# Varying a minibinder against an Enterobacterales protein

The target was dTDP-Rha:alpha-D-GlcNAc-pyrophosphate polyprenol from Enterobacterales, or possibly one domain of it.

Target sequence: MHKKILVVIVTHNSSKYLGWALEPLLHNSECQVRIVDSGSSDTAYLNTLTRENEEIDIIFENNIGFAKANNRGLYDIINYDFVLFLNPDARIENDVLNVLLERIYEKKHSNVGIFSVPLIQYNFDEGNASNNYDSLGIYCDYLGRWKDIRCEINSTSLVNYEAICGAFMLCRVSALMQLKDSSGNIGFEESFFMYKEDIELSLRIKRKWQILMFHDLFAYHCRGWGGERKKNPYWSRLISAKNDMKIASKFKKRALPFSILKYLYVILIERNGRSE

Starting binder: EKLKISEESIKRLVKLAFGDDPDEGKSPKEVLNRLLKYVEKVLKEEDEDDEDDEEDKKMLKRIAKILKRLIKNNFTLTFEDAEELEEIFERRDD

Modelled complex:
């Protein structure tokens, strides 16, 4: 039986978390794992991992950005029913994954283009989950800012997510093939390089399809609790601000005033390191 | 002391914000006025009395004032404006 679920994981110096993220996937006969390394400085751990797991495909690239790197994992995508874009620091237990994979084939979900599950914050160094959510989806506030839903909630008060976090995006292949990026590529919008490409893909797919989160399942996400995300260098804030403007222009014109002023702030004030 | 925003910088922002129509013929001043009109429209159309929205309304009013000053002062940003932008964007929303 050939595998019907493609799992694409983009790595960039991800040796700390990748083994933990992969372990449940290696026991699932439905999943073909592809690693796309995007310009890591040290790739030795990847060679070890592929020798120990010969069924894992790996592609080595220069640092071509998160969007383009994920798309490089989509070769021969026609052979698969679904693709899971998974961050190298995110993990779904195999029994939860099996439930998820059964549900996505149900006829009542045939109009869903992107599936996900709640992401629970995970403290990798302590080896335990927190009681807090990392993401219950992404929403756009009154000003047009995109935020992960992370509140401790009673039930459905935050069900109004508009986009799916890129740490766990389970996409229907036919939806991706129907709704290509601005340059005709399958997958993420490659002009984004990185940041906010998950929001763009979500909004683009929603033009013809639904997105769905199964609130009774879950996965874990570390979200850089090794300190990587605390340092937001100028170039990353610049890219994020540009992509906010692109999203506002294409999908939410009401967000243009804030997104343009945010970009002005970044290029005029944060360039000198005064954001703090 | 003041920070001058170049017309080229504003044109680049316009191109990024409004898509692939690079020769729309709109001046930087026209674009900033259009942004100001959007902000004023959003402030006018607010119908819900929500405590969370009150903070966002204050932010939009401050943005409108900054846009008015940029337009009036030939794209020049004061240190007061820079401080105000810093306060607006201090929130951890990423």
């Amino acid at each position: 039986m050939h595998k019907k679920i493609l799992v694409v994981i983009v790595t960039h110096n991800s040796s700390k978390y990748l083994g933990w993220a992969l372990e449940p996937l290696l026991h699932n006969s439905e999943c073909q794992v592809r690693i796309v390394d995007s310009g890591s400085s040290d790739t030795a751990y990847l060679n070890t991992l592929t020798r120990e797991n010969e069924e894992i495909d790996i592609i080595f690239e220069n640092n071509i950005g998160f969007a383009k790197a994920n798309n490089r994992g989509l070769y021969d995508i026609i052979n698969y029913d679904f693709v899971l874009f998974l961050n190298p620091d995110a993990r779904i237990e195999n029994d939860v994954l099996n439930v998820l994979l059964e549900r996505i084939y149900e006829k009542k979900h045939s109009n869903v283009g992107i599936f996900s599950v709640p992401l629970i914050q995970y403290n990798f160094d302590e080896g335990n989950a927190s009681n807090n959510y990392d993401s219950l989806g992404i929403y756009c506030d009154y000003l047009g800012r995109w935020k992960d839903i992370r509140c401790e909630i009673n039930s459905t008060s935050l069900v109004n997510y508009e986009a799916i976090c890129g740490a766990f995006m389970l996409c229907r292949v036919s939806a991706l093939m129907q709704l290509k990026d601005s340059s005709g590529n399958i997958g993420f919008e490659e002009s984004f390089f990185m940041y906010k490409e998950d929001i763009e893909l979500s909004l683009r797919i929603k033009r013809k399809w639904q997105i769905l989160m199964f609130h009774d399942l879950f996965a874990y996400h570390c979200r850089g609790w090794g300190g990587e995300r605390k340092k937001n260098p100028y170039w990353s804030r610049l890219i994020s601000a540009k992509n906010d403007m692109k999203i506002a222009s294409k999908f939410k014109k009401r967000a243009l005033p804030f997104s343009i002023l945010k970009y002005l702030y970044v290029i005029l004030i944060e360039r000198n390191g005064r954001s703090e | 002391e003041k920070l001058k925003i170049s017309e080229e910088s504003i044109k680049r922002l316009v191109k990024l914000a409004f898509g692939d129509d690079p020769d729309e013929g709109k001046s930087p001043k026209e674009v900033l006025n259009r942004l100001l009109k959007y902000v004023e429209k959003v402030l006018k159309e607010e119908d819900e009395d929500d405590e969370d929205d009150e903070e966002d309304k204050k932010m939009l009013k401050r943005i409108a004032k900054i846009l008015k000053r940029l337009i009036k002062n030939n794209f020049t940003l004061t240190f007061e404006d820079a401080e105000e932008l810093e306060e607006i964007f201090e929130r951890r929303d990423d």

All structures and binding outcomes described here were computed, not measured.

## Binder helices 4 and 1

The first trial was F89M in binder helix 4, where the phenylalanine lay against target residues F258, L261, K262 and Y265. Predicted affinity held level, and the starting design remained the incumbent, the best so far and the basis for the next swap. Methionine reached the same residues, suggesting that a flexible hydrophobic chain could stand in for the ring.

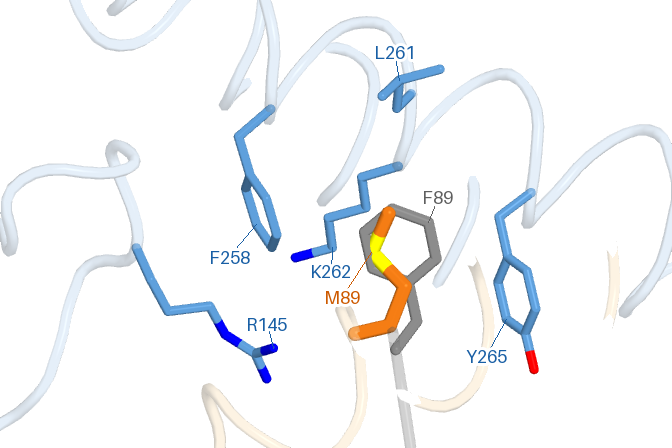
F89M beside target R145, F258, L261, K262 and Y265, with the old side chain gray, the new one orange and the target's residues blue. Throughout, dashed lines are the polar contacts of just the one model drawn; a bond that most other predictions lack is treated as absent in the text.

Next came L13I in helix 1, replacing a leucine that touched target M245, Y263 and L264. This design was more likely to bind, by the model, and became the incumbent. Isoleucine kept Y263 and L264 but traded M245 for I260, while binder A17 picked up M245 and binder R12 settled against Y263. Branching closer to the backbone probably let the helix fit this hydrophobic surface more snugly.

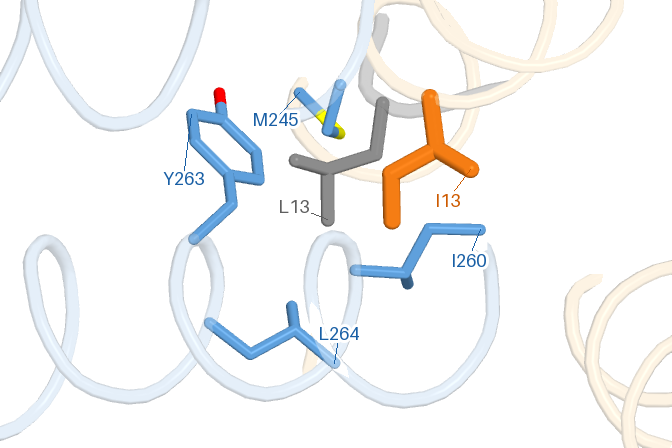
L13I among target M245, I260, Y263 and L264.

One turn along, A17M replaced an alanine that nestled against target M245 and I260 and made a backbone hydrogen bond to S249. Predicted affinity fell, and the alanine stayed. Methionine retained only I260, the bond to S249 passed to binder L16, and L16 lost touch with target K242. The helix apparently sat too close here to accommodate a long side chain.

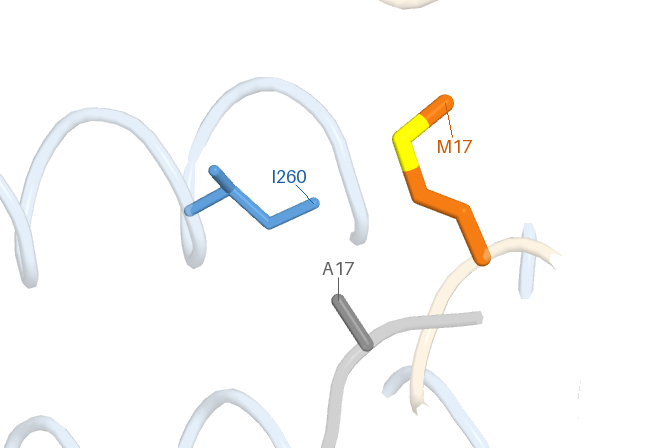
A17M near target I260, with the old binder laid onto the new pose.

The following trial combined L16Y/L77N. Binder L16 rested on target K242, M245 and K246, while L77, in a loop, only grazed target L268. Predicted affinity decreased sharply, and neither swap was kept. The model could not place this binder with confidence, so there were no new contacts to interpret. Tyrosine may have crowded helix 1, or asparagine may have removed hydrophobic support from the loop, but the trial could not separate these possibilities.

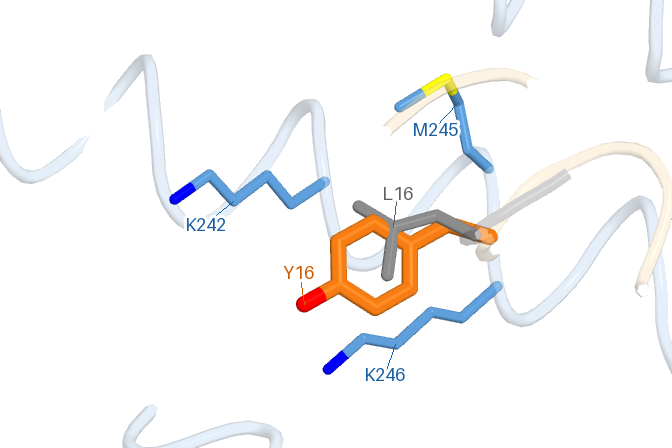
L16Y with target K242, M245 and K246.

## Helix 3 and the loop before it

I66L altered a helix 3 residue that had no consistent contact with the target. Predicted affinity hardly moved, leaving the incumbent in place. The leucine brushed target L261, and binder L85 gained I269, but these additions were evidently too marginal to matter.

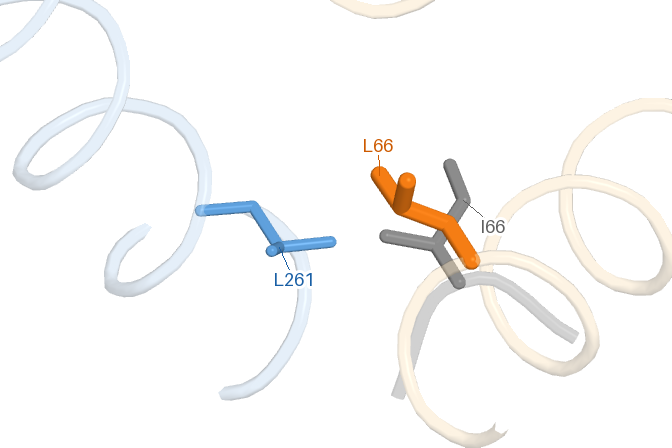
I66L next to target L261.

In the preceding loop, E46D shortened a glutamate that leaned on target Y142. The binder was about as likely to bind as before, by the model, and the swap was set aside. Aspartate no longer held a steady contact, which suggested that this touch on Y142 had contributed little.

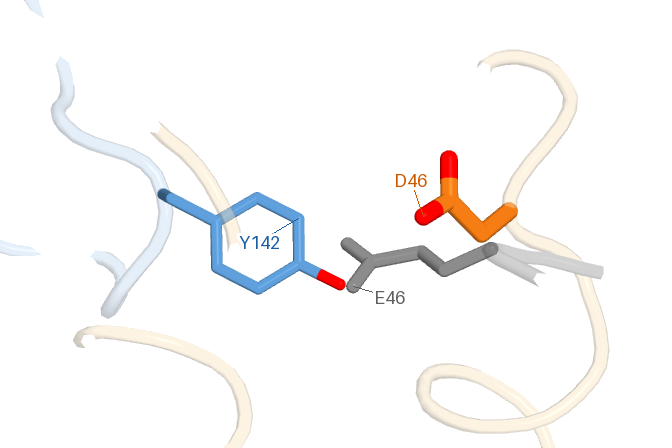
E46D near target Y142.

Back in helix 3, D56Y replaced an aspartate that also lay against target Y142. Predicted affinity rose substantially, making this the new incumbent. The tyrosine packed against both Y142 and R254 of the target and hydrogen-bonded to the R254 backbone. The whole binder shifted: its D53 formed a salt bridge with R254, its Y38 bonded to the backbone of K253, and its L60 left Y142 and L143 for P257. Binder V42 also let go of Y142. A broad ring tipped with a hydroxyl can supply packing and a hydrogen bond together, which probably anchored the new arrangement.

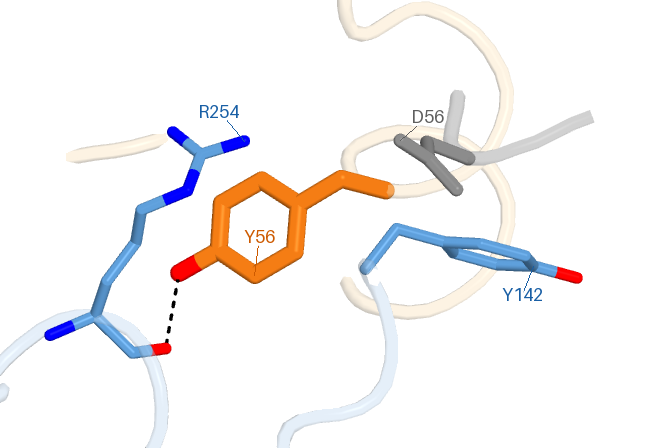
D56Y with target Y142 and R254.

## The ends of the binder chain

Near the N terminus, K2R exchanged a lysine that made no lasting target contact. No real change in predicted affinity followed, so the lysine was retained. Arginine just skimmed target L268 and N272, as one might expect of a long, exposed side chain at the margin.

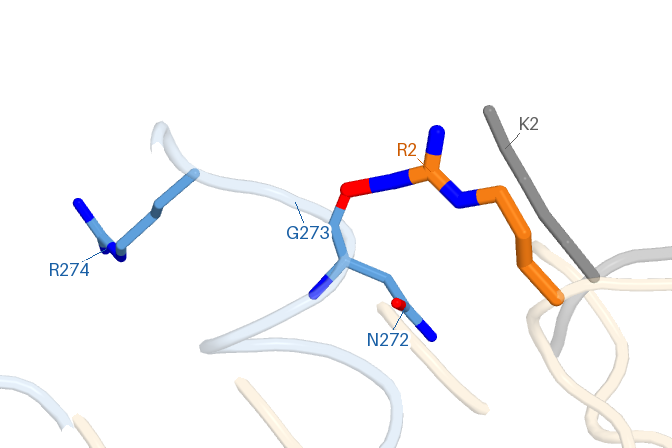
K2R near target N272, G273 and R274.

At the C terminus, D94N neutralized an aspartate side chain that had no steady partner in the incumbent's pose. Again predicted affinity stayed put, and the swap was dropped. Asparagine found no partner either, so the charge there seemed unimportant.

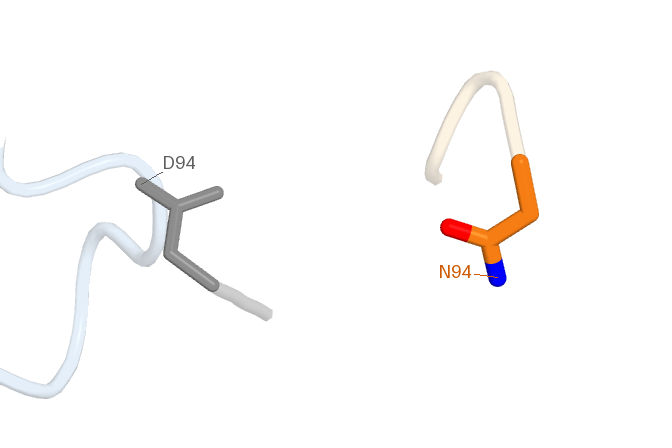
D94N, with the old binder laid onto the new pose and no target residue close enough to draw.

## Around target P257 and I260

L35F/D53S changed two different kinds of contact. Binder L35, in helix 2, covered target P257 and I260, while binder D53 made the salt bridge to R254. The pair was less likely to bind, by the model, and was discarded. Phenylalanine kept the leucine's partners and added L264, whereas serine merely brushed Y142. Binder E46 took over the bridge to R254, and binder A17 lost M245. The larger ring may have nudged helix 1, or the replacement bridge may have been a poorer one; neither swap was tested alone.

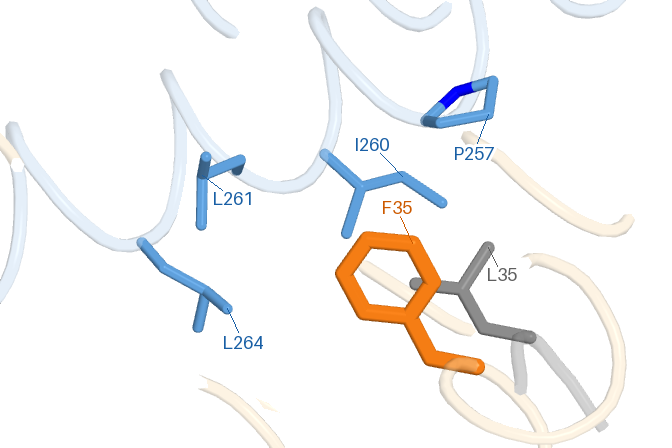
L35F against target P257, I260, L261 and L264.

A17M then returned as part of A17M/I63E. The binder's alanine still touched target M245, I260 and S249, and its I63, in helix 3, sat on P257 and L261. There was a steep fall in predicted affinity, and the incumbent stood. Methionine again kept only I260. Glutamate stayed against P257 and L261, while binder F18 lost I260 and binder L35 lost P257. A17M alone had cost less, though on an earlier incumbent, so pressing a carboxylate onto a nonpolar patch probably added to the penalty.

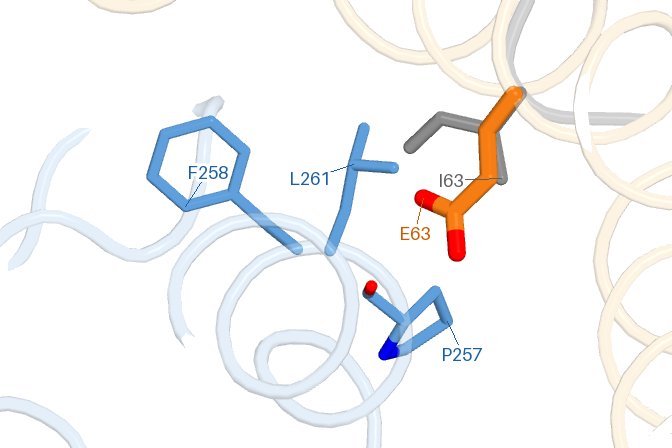
I63E facing target P257, F258 and L261.

I5V/L35K paired a swap in the N-terminal loop, where I5 touched target L264, with another at L35, which lay over target P257 and I260. By the model, this binder was far less likely to bind, and it went no further. Valine kept L264 and added L268, but lysine made no steady contact. The pose shifted, with binder Y38 losing both P257 and its hydrogen bond to K253, and binder A17 losing M245. A charged lysine in place of a hydrophobic contact seemed the likelier cause, although the valine's share was not isolated.

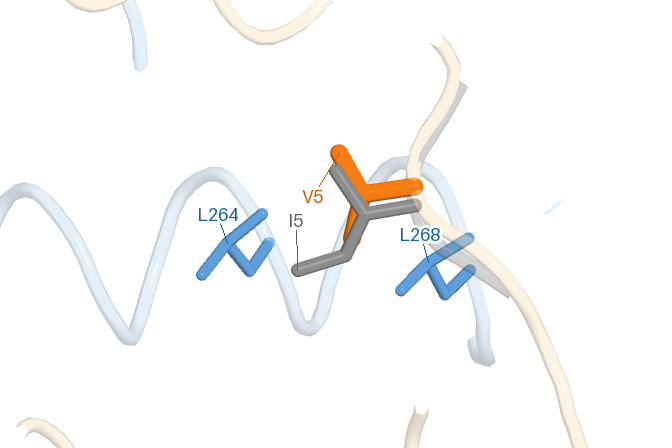
I5V beside target L264 and L268.

## The rim of the interface

S9A/V42I involved binder S9, which lightly touched target Y263 and I267 from helix 1, and V42 in helix 2, which by then had no steady contact. Predicted affinity increased, and both swaps entered the incumbent. Alanine made the same faint contacts as serine, and isoleucine just reached target R254, so the contacts explained little. Alanine generally favors a helix more than serine does, and isoleucine adds a little nonpolar surface; either or both could have helped.

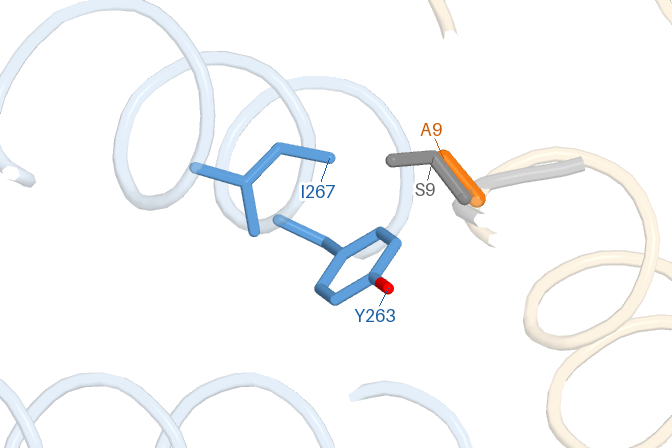
S9A near target Y263 and I267.

L3Y put a ring in the N-terminal loop, where leucine had glanced off target L268 and I269. The incumbent was retained because predicted affinity was essentially unchanged. Tyrosine touched the same residues just as lightly, apparently making no use of its extra size.

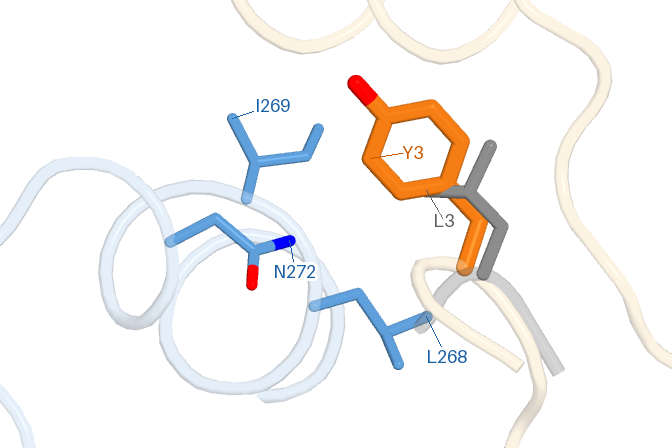
L3Y near target L268, I269 and N272.

E46Q revisited the loop glutamate, which no longer had a consistent target partner. This left predicted affinity where it was, and the swap was not adopted. Glutamine was equally unengaged. Together with E46D, the result suggested that neither length nor charge mattered much there.

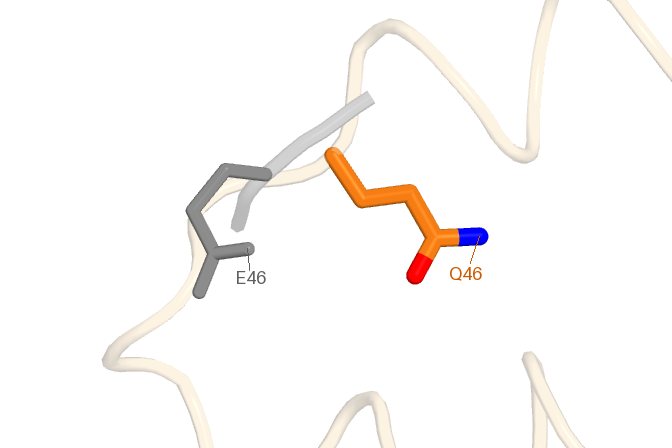
E46Q, with no target residue near enough to be drawn.

## Around target L261

L67F enlarged a helix 3 leucine that only just reached target L261. The model rated the binder about as likely to bind, so leucine stayed. The ring skimmed target P257, I260, L261 and L264, and binder E45 gained a salt bridge to R254, but binder I13 lost L264 and F18 lost I260. The gains and losses may simply have cancelled.

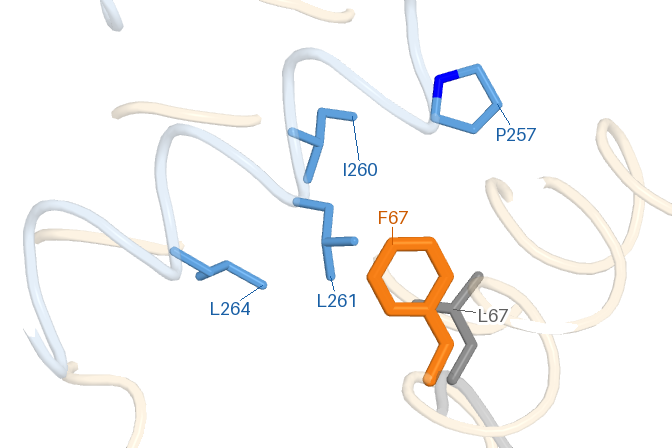
L67F among target P257, I260, L261 and L264.

In M59Q/F89L, the binder's helix 3 methionine had rested on target L143, and its helix 4 phenylalanine on F258, L261, K262 and Y265. Predicted affinity neither rose nor fell appreciably, and the incumbent was unchanged. Glutamine kept L143 and added F258, while leucine held only K262 and Y265. Binder I88 moved onto F258 and binder E90 formed a salt bridge with R145, perhaps making up for the smaller side chain at 89.

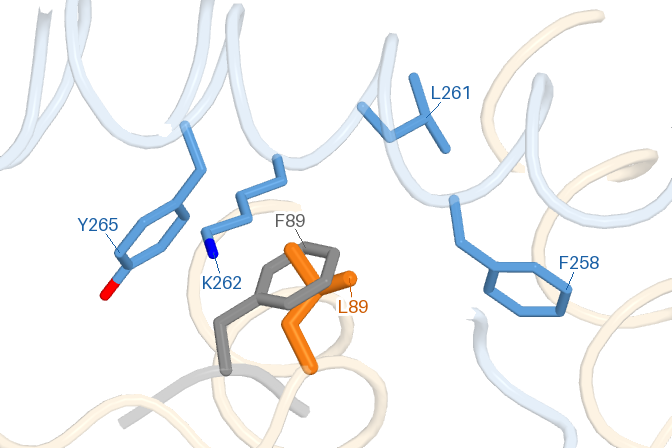
F89L with target F258, L261, K262 and Y265.

## The interface as a whole

The best design carried S9A/L13I/V42I/D56Y. Its predicted affinity was far above that of the starting binder, and its interface was modelled with confidence.

Final binder: EKLKISEEAIKRIVKLAFGDDPDEGKSPKEVLNRLLKYVEKILKEEDEDDEDDEEYKKMLKRIAKILKRLIKNNFTLTFEDAEELEEIFERRDD

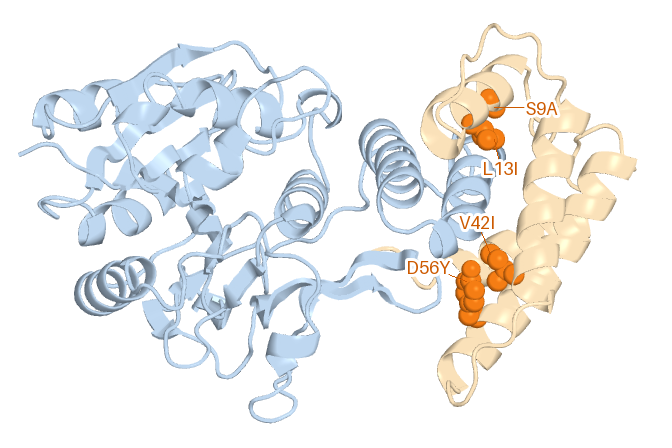
The final complex, with the target pale blue, the binder pale orange and the side chains that differ from the start as orange spheres.

The predictions favored hydrophobic cover for the target's helical surface at M245, P257, I260, L261, Y263 and L264. In binder helix 1, that meant isoleucine at 13 and a small alanine at 17, with leucine retained at 16. Binder L35 and I63 covered the patch around P257, and F89 lay over the stretch from F258 to Y265. Position 89 was forgiving, accepting methionine and, alongside M59Q, leucine.

At the more polar edge, the predictions favored tyrosine at binder position 56, the largest single gain, packed against target Y142 and R254 and bonded to the R254 backbone. Binder D53 and Y38 accompanied it with a salt bridge to R254 and a hydrogen bond to the K253 backbone. Alanine at 9 and isoleucine at 42 were favored as a pair, while the swaps at 2, 3, 46, 66, 67 and 94 made little difference.

The clearest thing to avoid, by the model, was a long side chain at 17. Charges at 35 or 63 also looked unfavorable, though each was tested only with a second swap, and L16Y/L77N and L35F/D53S were disfavored as pairs.